Student: The target is a ferrous iron transporter FeoA-like domain-containing protein from the PVC group: MSHPDDLHPALSTGRSLMDLKDGEGGIIRANHDRKSAEMGLFPGVRVQMFRNRKHERSLVIGAGEARFLVSRAIAKKVEMEG

The starting nanobody, numbered sequentially along its chain, is: QVQLQESGGGLVQPGGSLRLSCSASGSISSMYLMGWYRQALGKQRELVANIASDGSTNYIDSVKGRFTISRDNAKNMVYLQMNSLKPEDTAVYFCNALRKRGGDFARADNYWGQGTQVTVSS

Predicted structure:
Amino acid sequence: MSHPDDLHPALSTGRSLMDLKDGEGGIIRANHDRKSAEMGLFPGVRVQMFRNRKHERSLVIGAGEARFLVSRAIAKKVEMEG
Amino acid sequence: QVQLQESGGGLVQPGGSLRLSCSASGSISSMYLMGWYRQALGKQRELVANIASDGSTNYIDSVKGRFTISRDNAKNMVYLQMNSLKPEDTAVYFCNALRKRGGDFARADNYWGQGTQVTVSS
């Protein structure tokens, strides 16, 4: 599959969700993965990283009381503000 | 289904210490991530500290050096030792346990306790 979403975020100050360190919080700027956006990871949602280990397939985040396991493939489609 | 029960909350003066305990009704060795969260009046619930099955821990900046999370899989207990308590630590503290799930994206199976009140005031 050609990965148009593999293009580097151009000049935004945000990083992808994958770039948050353990304990860091942020607000979602955009999510290019439709399923996760529909299930709660949409622009304006505040998330916090609970576990991000570079060699693990998935990371753990929180949004309010909800907890999500998110693959790195999806996490890099989620743009963060600032 | 795992049930969690917090204890150890109470009223304490600034500078004091409390130890919170979280008792699980089942084995916690299968829990990928366990942690303590707090909710102050009028605020959203926030992470305080967590501990993964591999023993790695995380703390929010405001509690680093003052709070210590630990986990005793044999007793099915998670603890939060809170030292040098400040009025801004006043909140209901909740224990959470999270099971690992496969797939690309999933809302995790996680379990919450009912909370224990911590009040820090002179």
């Amino acid at each position: 599959m050609s990965h148009p979403d593999d293009l580097h975020p151009a000049l935004s100050t945000g990083r992808s969700l994958m770039d948050l360190k353990d304990g860091e919080g942020g607000i979602i700027r955009a999510n290019h993965d439709r399923k996760s956006a529909e299930m709660g990871l949409f622009p304006g949602v505040r998330v916090q990283m609970f576990r991000n280990r570079k060699h693990e397939r998935s990371l753990v985040i929180g949004a309010g009381e909800a907890r999500f396991l998110v693959s790195r493939a999806i996490a890099k489609k989620v743009e963060m503000e600032g | 289904q795992v049930q969690l029960q917090e204890s150890g909350g109470g009223l304490v003066q600034p500078g004091g210490s409390l130890r919170l305990s979280c008792s699980a009704s089942g084995s916690i060795s299968s829990m990928y991530l366990m942690g303590w969260y707090r909710q102050a009046l009028g605020k959203q619930r926030e992470l305080v500290a967590n501990i993964a099955s591999d023993g790695s821990t995380n703390y929010i900046d405001s509690v680093k050096g003052r709070f210590t999370i630990s986990r005793d899989n044999a007793k099915n207990m998670v603890y939060l030792q809170m030292n040098s308590l400040k009025p801004e630590d006043t909140a209901v503290y909740f224990c959470n346990a999270l099971r690992k799930r496969g797939g690309d994206f999933a809302r995790a199976d996680n379990y919450w306790g009912q909370g224990t009140q911590v009040t820090v005031s002179s």

Tutor: Every structure and binding outcome here is a computed prediction, not a measurement.

Student: The first candidate is Y32E/N58D/D104H/F105R. What do the original residues touch?

Tutor: On the target, the binder's Y32 contacts R51, E56, V60 and L69, its N58 meets D22 and F50, its D104 bonds to S71, and its F105 nestles among S36, M39, L41, F68 and V70. Computed binding goes down sharply, and no reliable pose emerges. Putting charges on nonpolar surfaces is a plausible cause, but the edits can't be separated. The starting design remains the reference, our running best.

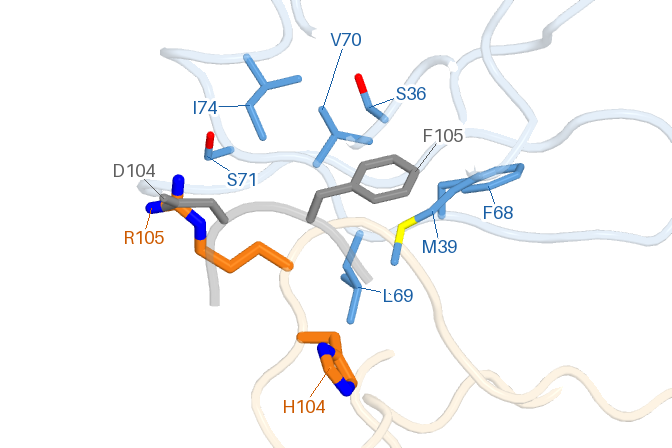
F105R and D104H near target M39, F68 and S71, with old side chains gray, new ones orange and target residues blue. Dashes in these pictures mark polar contacts in a single prediction; some don't hold up in repeat predictions, and the text doesn't count them.

Student: What about Y32E/N110K?

Tutor: Besides the CDR1 tyrosine, this replaces a CDR3 asparagine lying against target R67. Computed binding again goes far down, with no trustworthy pose. Each new charge could face a like one, target E56 for the glutamate and R67 for the lysine.

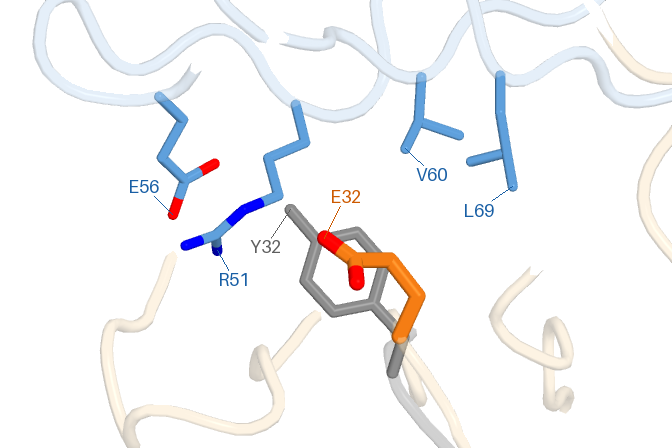
Y32E with target R51, E56, V60 and L69.

Student: And D54V/R107M?

Tutor: The binder's D54, in CDR2, forms a salt bridge with target R51, and its R107, in CDR3, rests on target F68. Computed binding goes up, making this the reference. The valine finds no lasting partner and binder Y32 loses its hydrogen bonds, while binder N50 and S56 gain bonds to target R51. The methionine stays on target F68, where a nonpolar chain may fit better, though either edit could be responsible.

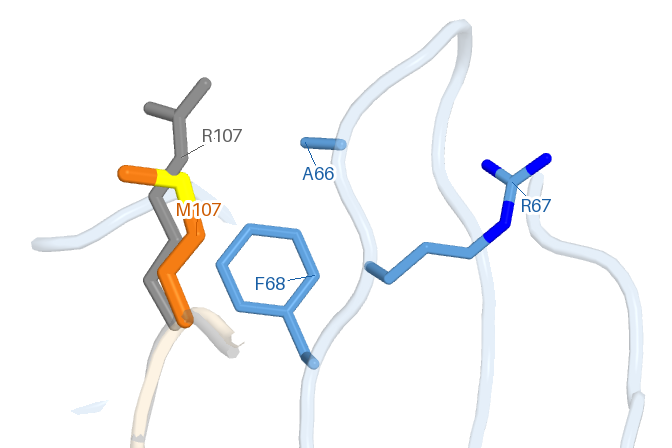
R107M beside target A66, R67 and F68.

Student: How does T57R/F105L compare?

Tutor: Binder T57 bonds through its backbone to target R53, and binder F105 fills the patch around target M39 and F68. Computed binding holds about level, so the reference stays. The backbone bond survives, and the leucine shifts toward the target's helical residues K35, S36, M39 and I74, apparently trading one set of contacts for another.

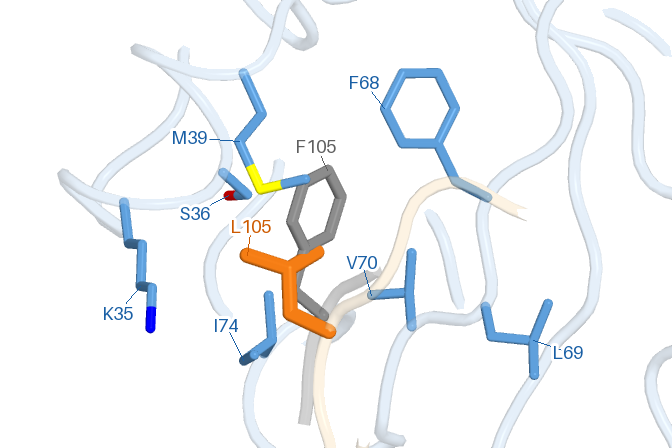
F105L among target K35, S36, M39, F68 and I74.

Student: What happens with A108M?

Tutor: This CDR3 alanine lies against target R67 and pairs with its backbone. Computed binding goes up a great deal, and the edit is carried forward. Methionine keeps the pairing and reaches across target V60, R67, F68 and L69. Its long, flexible chain probably covers nonpolar strand surface that alanine is too short to reach.

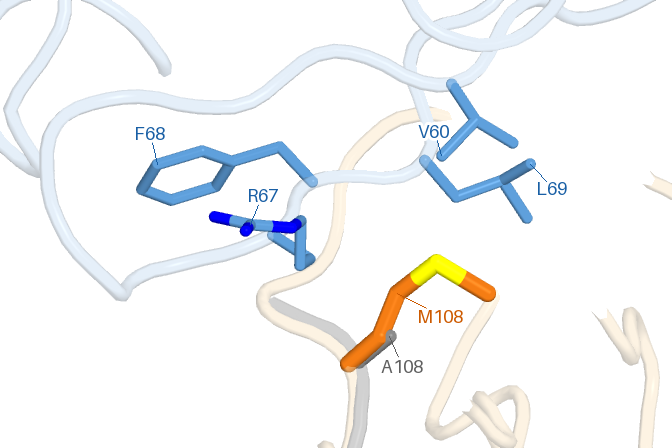
A108M with target V60, R67, F68 and L69.

Student: Next is G102S/D104G/M107Q/M108F, all in CDR3.

Tutor: In that order, the old residues graze target L69, pair with S71, rest on F68 and span V60 to L69. Computed binding goes down. Binder Q107 and F108 keep their predecessors' partners, but S102 and G104 hold nothing consistently, and F105 loses target L41 and V70. A glycine at 104 may loosen the loop, though it isn't tested alone.

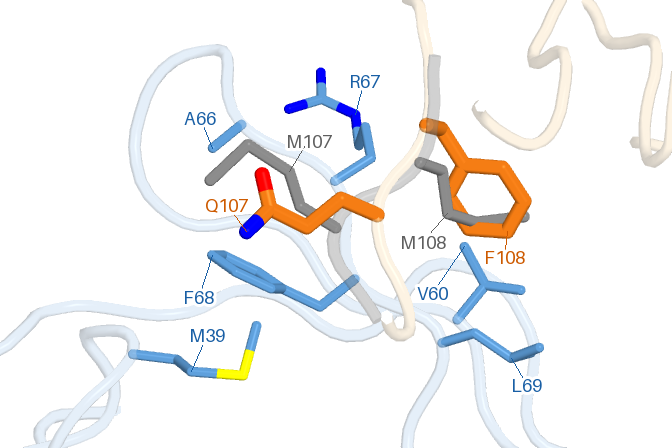
M108F and M107Q near target V60, R67, F68 and L69.

Student: What of Y32L/S56Y/D104Q/N110Q?

Tutor: In the reference, binder Y32 covers target V60 and L69, and binder S56 bonds to target R51 and R53. Binder D104 pairs with target S71, and binder N110 touches target R67 and bonds to the E65 backbone. Down goes computed binding, steeply, leaving no dependable pose. Tyrosine might crowd the serine's site, but no contacts are available to confirm that.

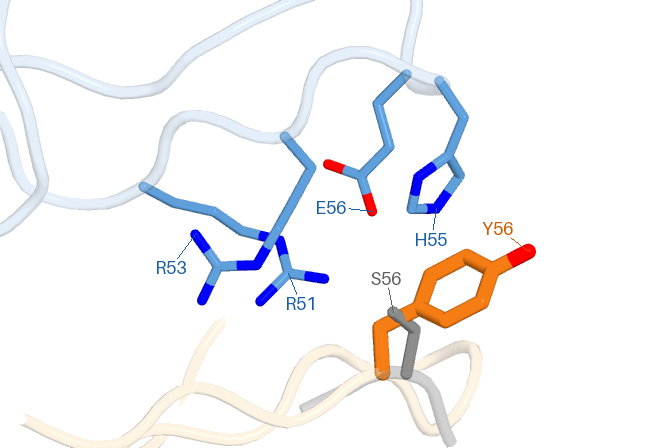
S56Y near target R51, R53, H55 and E56.

Student: And Y32T/S56N, at two of those positions?

Tutor: These replace the ring on target V60 and L69 and the hydroxyl bonded to R51 and R53. Computed binding goes down. The threonine has no stable contact, and the asparagine keeps only a backbone bond to target R51. Binder N58 and D61 also lose links to target F50 and K21. Lost packing and lost hydrogen bonds may both contribute.

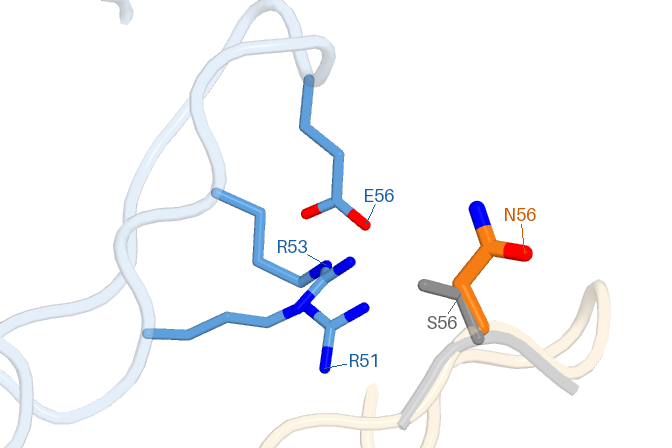
S56N with target R51, R53 and E56.

Student: What does V54D do?

Tutor: It restores the original aspartate in place of a valine with no regular partner. Computed binding is essentially unchanged, and the reference keeps valine. The salt bridge doesn't return, and binder S56 loses its bond to target R53. This indifference hints that R107M drives the earlier gain from D54V/R107M.

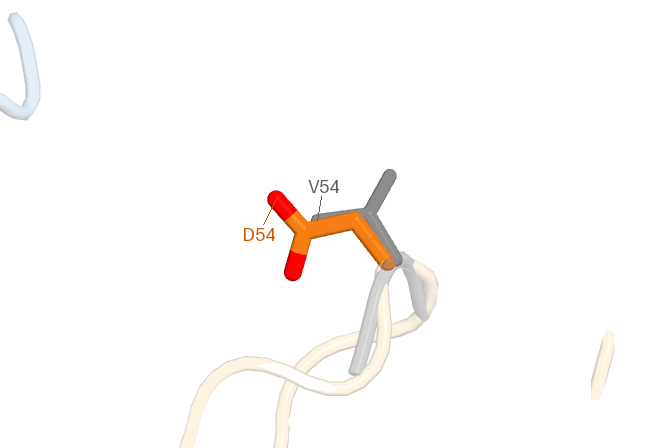
V54D, with no target residue close enough to be drawn.

Student: How about G102W/N110F?

Tutor: The glycine only brushes target L69, while the asparagine touches target R67 and bonds to the E65 backbone. The pair sends computed binding far down. Tryptophan finds no steady contact, phenylalanine lies on target E65 and R67 without the hydrogen bond, and binder K100 leaves target L69. The rings seem to add bulk without finding a nonpolar site.

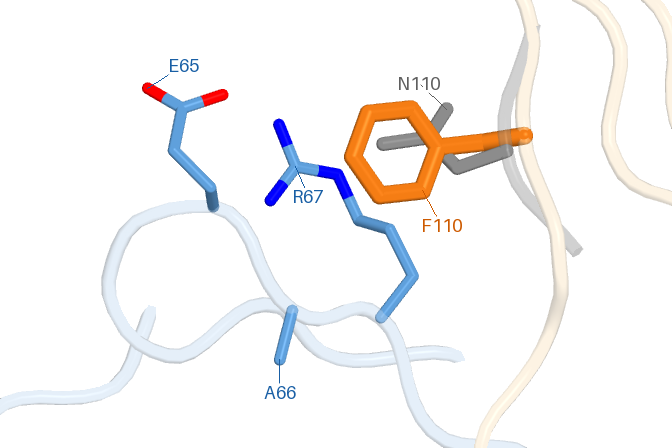
N110F beside target E65, A66 and R67.

Student: Then Y32N/D104S?

Tutor: The tyrosine sits on target V60 and L69, and the aspartate lies against target S71, backbone bonded to backbone. Computed binding goes down. The serine preserves that bond, but the asparagine loses the packing, and the links to target F50 and K21 seen to go with Y32T/S56N go here too. That shared pattern points toward the missing tyrosine, without isolating it.

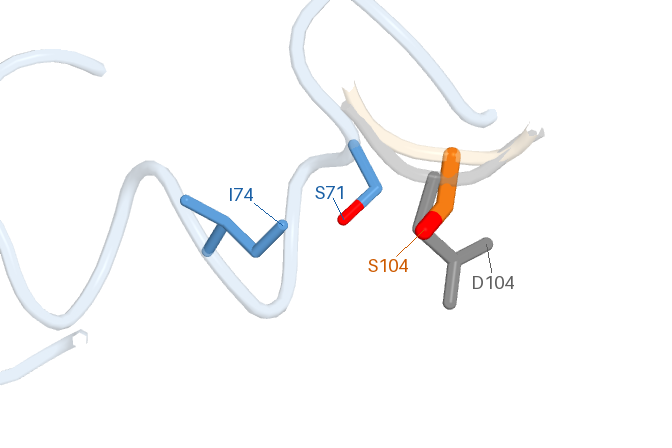
D104S near target S71 and I74.

Student: What about N58Y?

Tutor: This CDR2 asparagine bonds to target D22 and the F50 backbone, and touches R51 and R53. Computed binding stays much the same, so the edit isn't kept. Tyrosine lies on target D22 and G23, bonding to the D22 backbone. Binder A52 gains contact with target R51 as binder N50 loses it, so the exchanges seem to cancel.

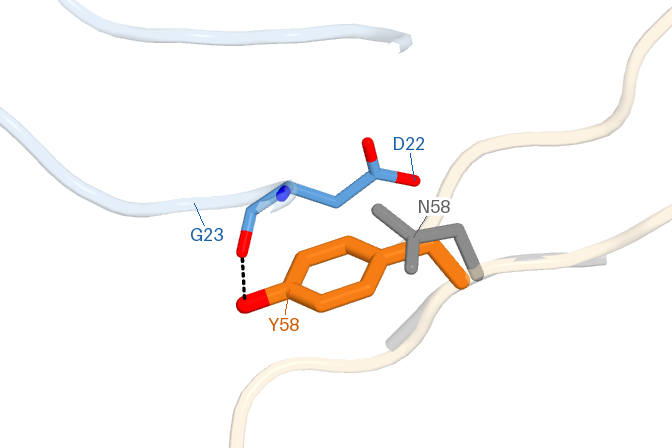
N58Y by target D22 and G23, with the old binder laid onto the new pose.

Student: And N110D?

Tutor: The asparagine, again, bonds to the target's E65 backbone and touches R67. With aspartate, computed binding goes down. Contact with target R67 remains, but the hydrogen bond disappears. Aspartate lacks the amide's donor group and brings a negative charge near target E65, which likely outweighs any attraction to the arginine.

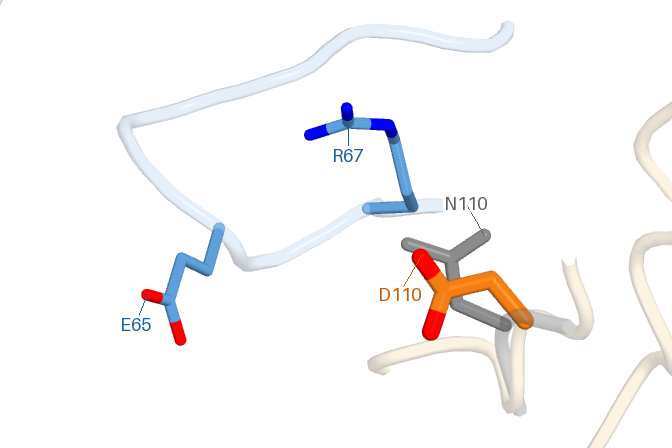
N110D with target E65 and R67.

Student: Where does N50H/G103Q land?

Tutor: Binder N50, in CDR2, bonds to target R51 and the F50 backbone, while binder G103 skims target L69. Computed binding goes down here. Histidine keeps the bond to target F50 but only leans on R51, and the glutamine's backbone bonds to target R57. Binder S56 loses two hydrogen bonds, and binder L33 leaves target V60. The larger ring may disturb this polar network, though the glutamine could share the blame.

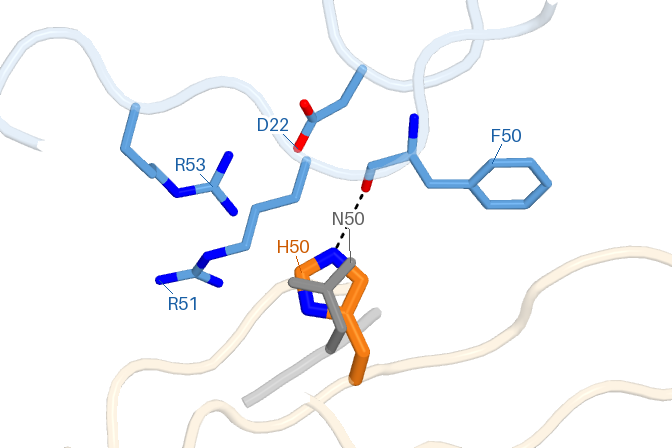
N50H near target D22, F50, R51 and R53.

Student: What about V54D/N58Y/A106S/N110Q?

Tutor: The valine has no steady partner, and binder N58 sits among target D22, F50, R51 and R53. Binder A106 pairs with the target's L69 backbone, and binder N110 meets target E65 and R67. Computed binding goes up, and all four edits enter the reference.

The aspartate now forms a salt bridge with target R51, despite nearby E56, and the tyrosine covers target D22 and G23. The serine and glutamine keep the bonds to the target's L69 and E65 backbones. Binder Y32 and Y37 gain hydrogen bonds to target E56 and R67, respectively. V54D and N58Y are each neutral alone, so the gain may come from the other two or from the combination.

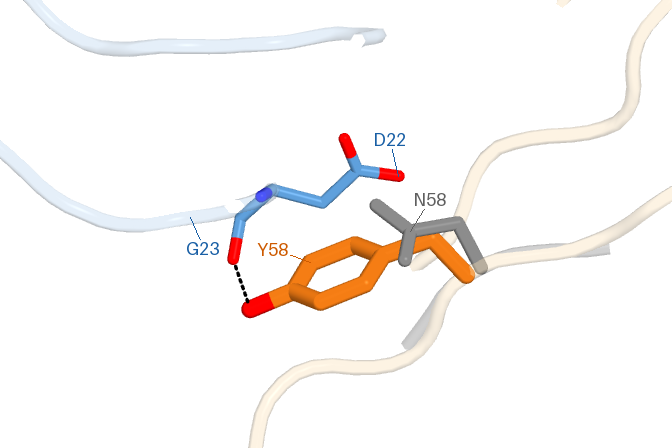
N58Y against target D22 and G23, with the old binder laid onto the new pose.

Student: How does K100R/D104G/S106A/M108L fare?

Tutor: Binder K100 rests on target L69, and binder D104 now has a salt bridge to target R57. Binder D104, S106 and M108 pair with the backbones of target S71, L69 and R67, and the methionine also spans V60 and F68. Computed binding goes down heavily. All three pairings vanish, the leucine merely grazes target A66, and the arginine moves to target E65, near the like-charged R67. CDR3 appears to slip off the strand, with no single edit identifiable as the cause.

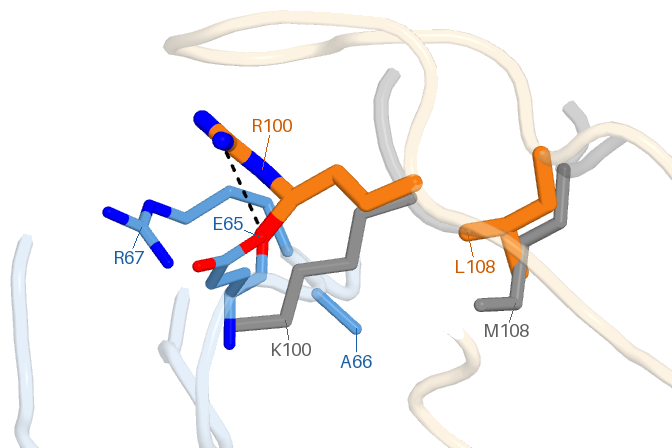
M108L and K100R near target E65, A66 and R67, with the old binder laid onto the new pose.

Student: And L98Y/M108K?

Tutor: Both old CDR3 residues press on target R67, and the methionine also covers V60, F68 and L69. Computed binding goes a long way down, and no credible pose results. Lysine would put a positive charge on nonpolar surface beside an arginine, and tyrosine might crowd the same area.

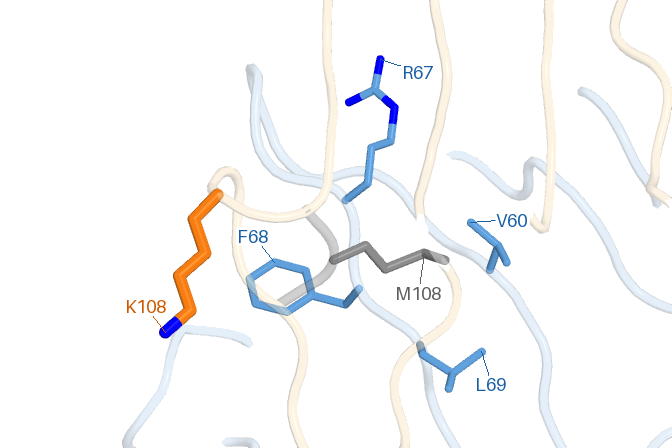
M108K by target V60, R67, F68 and L69, with the variant laid onto the earlier design's pose.

Student: What does F105L do by itself?

Tutor: The phenylalanine touches target S36, M39, L41, F68 and V70. Computed binding hardly moves, so the reference stands. Leucine again settles on target K35, S36, M39 and I74, suggesting that this site accepts a nonpolar side chain with or without a ring.

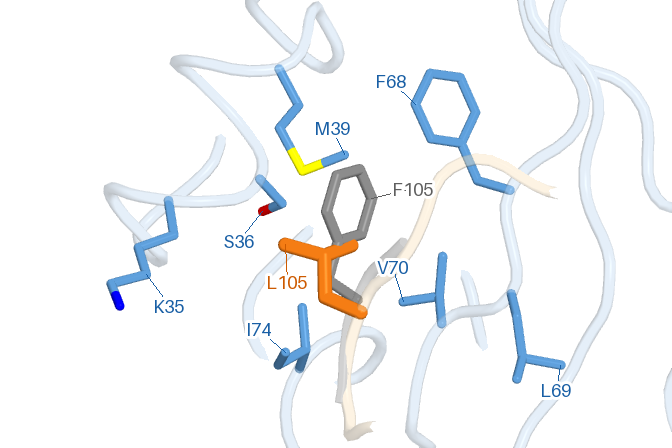
F105L near target K35, S36, M39, F68 and I74.

Student: Which design is best overall?

Tutor: The one carrying N58Y/A106S/R107M/A108M/N110Q, with position 54 back at aspartate. Its computed binding is far above the start's, and its interface is confidently predicted. Its sequence is: QVQLQESGGGLVQPGGSLRLSCSASGSISSMYLMGWYRQALGKQRELVANIASDGSTYYIDSVKGRFTISRDNAKNMVYLQMNSLKPEDTAVYFCNALRKRGGDFSMMDQYWGQGTQVTVSS

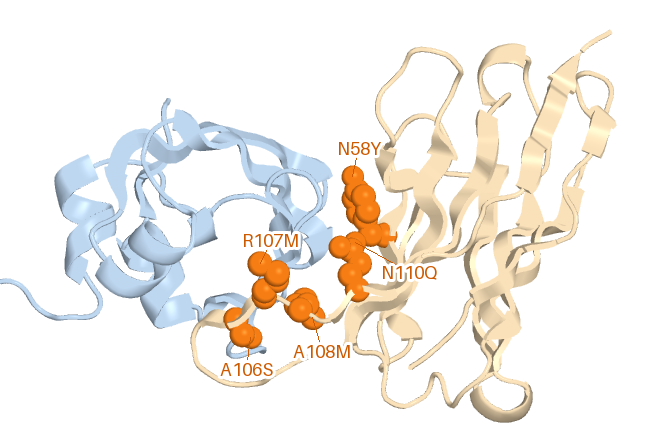
The whole final complex, with the target pale blue, the binder pale orange and side chains that differ from the start as orange spheres.

Student: So what does this target want from a binder?

Tutor: The predictions favor a CDR3 whose positions 104, 106 and 108 pair with the backbone of the target strand from R67 to S71. Methionine at binder 108, covering target V60, F68 and L69, gives the clearest gain. Binder 105 suits phenylalanine or leucine near target M39, and binder 107 probably suits methionine on target F68. At binder 110, an amide able to bond to the target's E65 backbone is preferred.

Outside CDR3, they favor tyrosine at binder 32, over target V60, and the small polar N50 and S56 near target F50 and R51. Binder 54 and 58 are more tolerant.

They disfavor aspartate at binder 110. On the weaker evidence of combined edits, they also disfavor replacing Y32, charges at 105 or 108, glycine at 104, and bulky rings at 56, 102 or 110.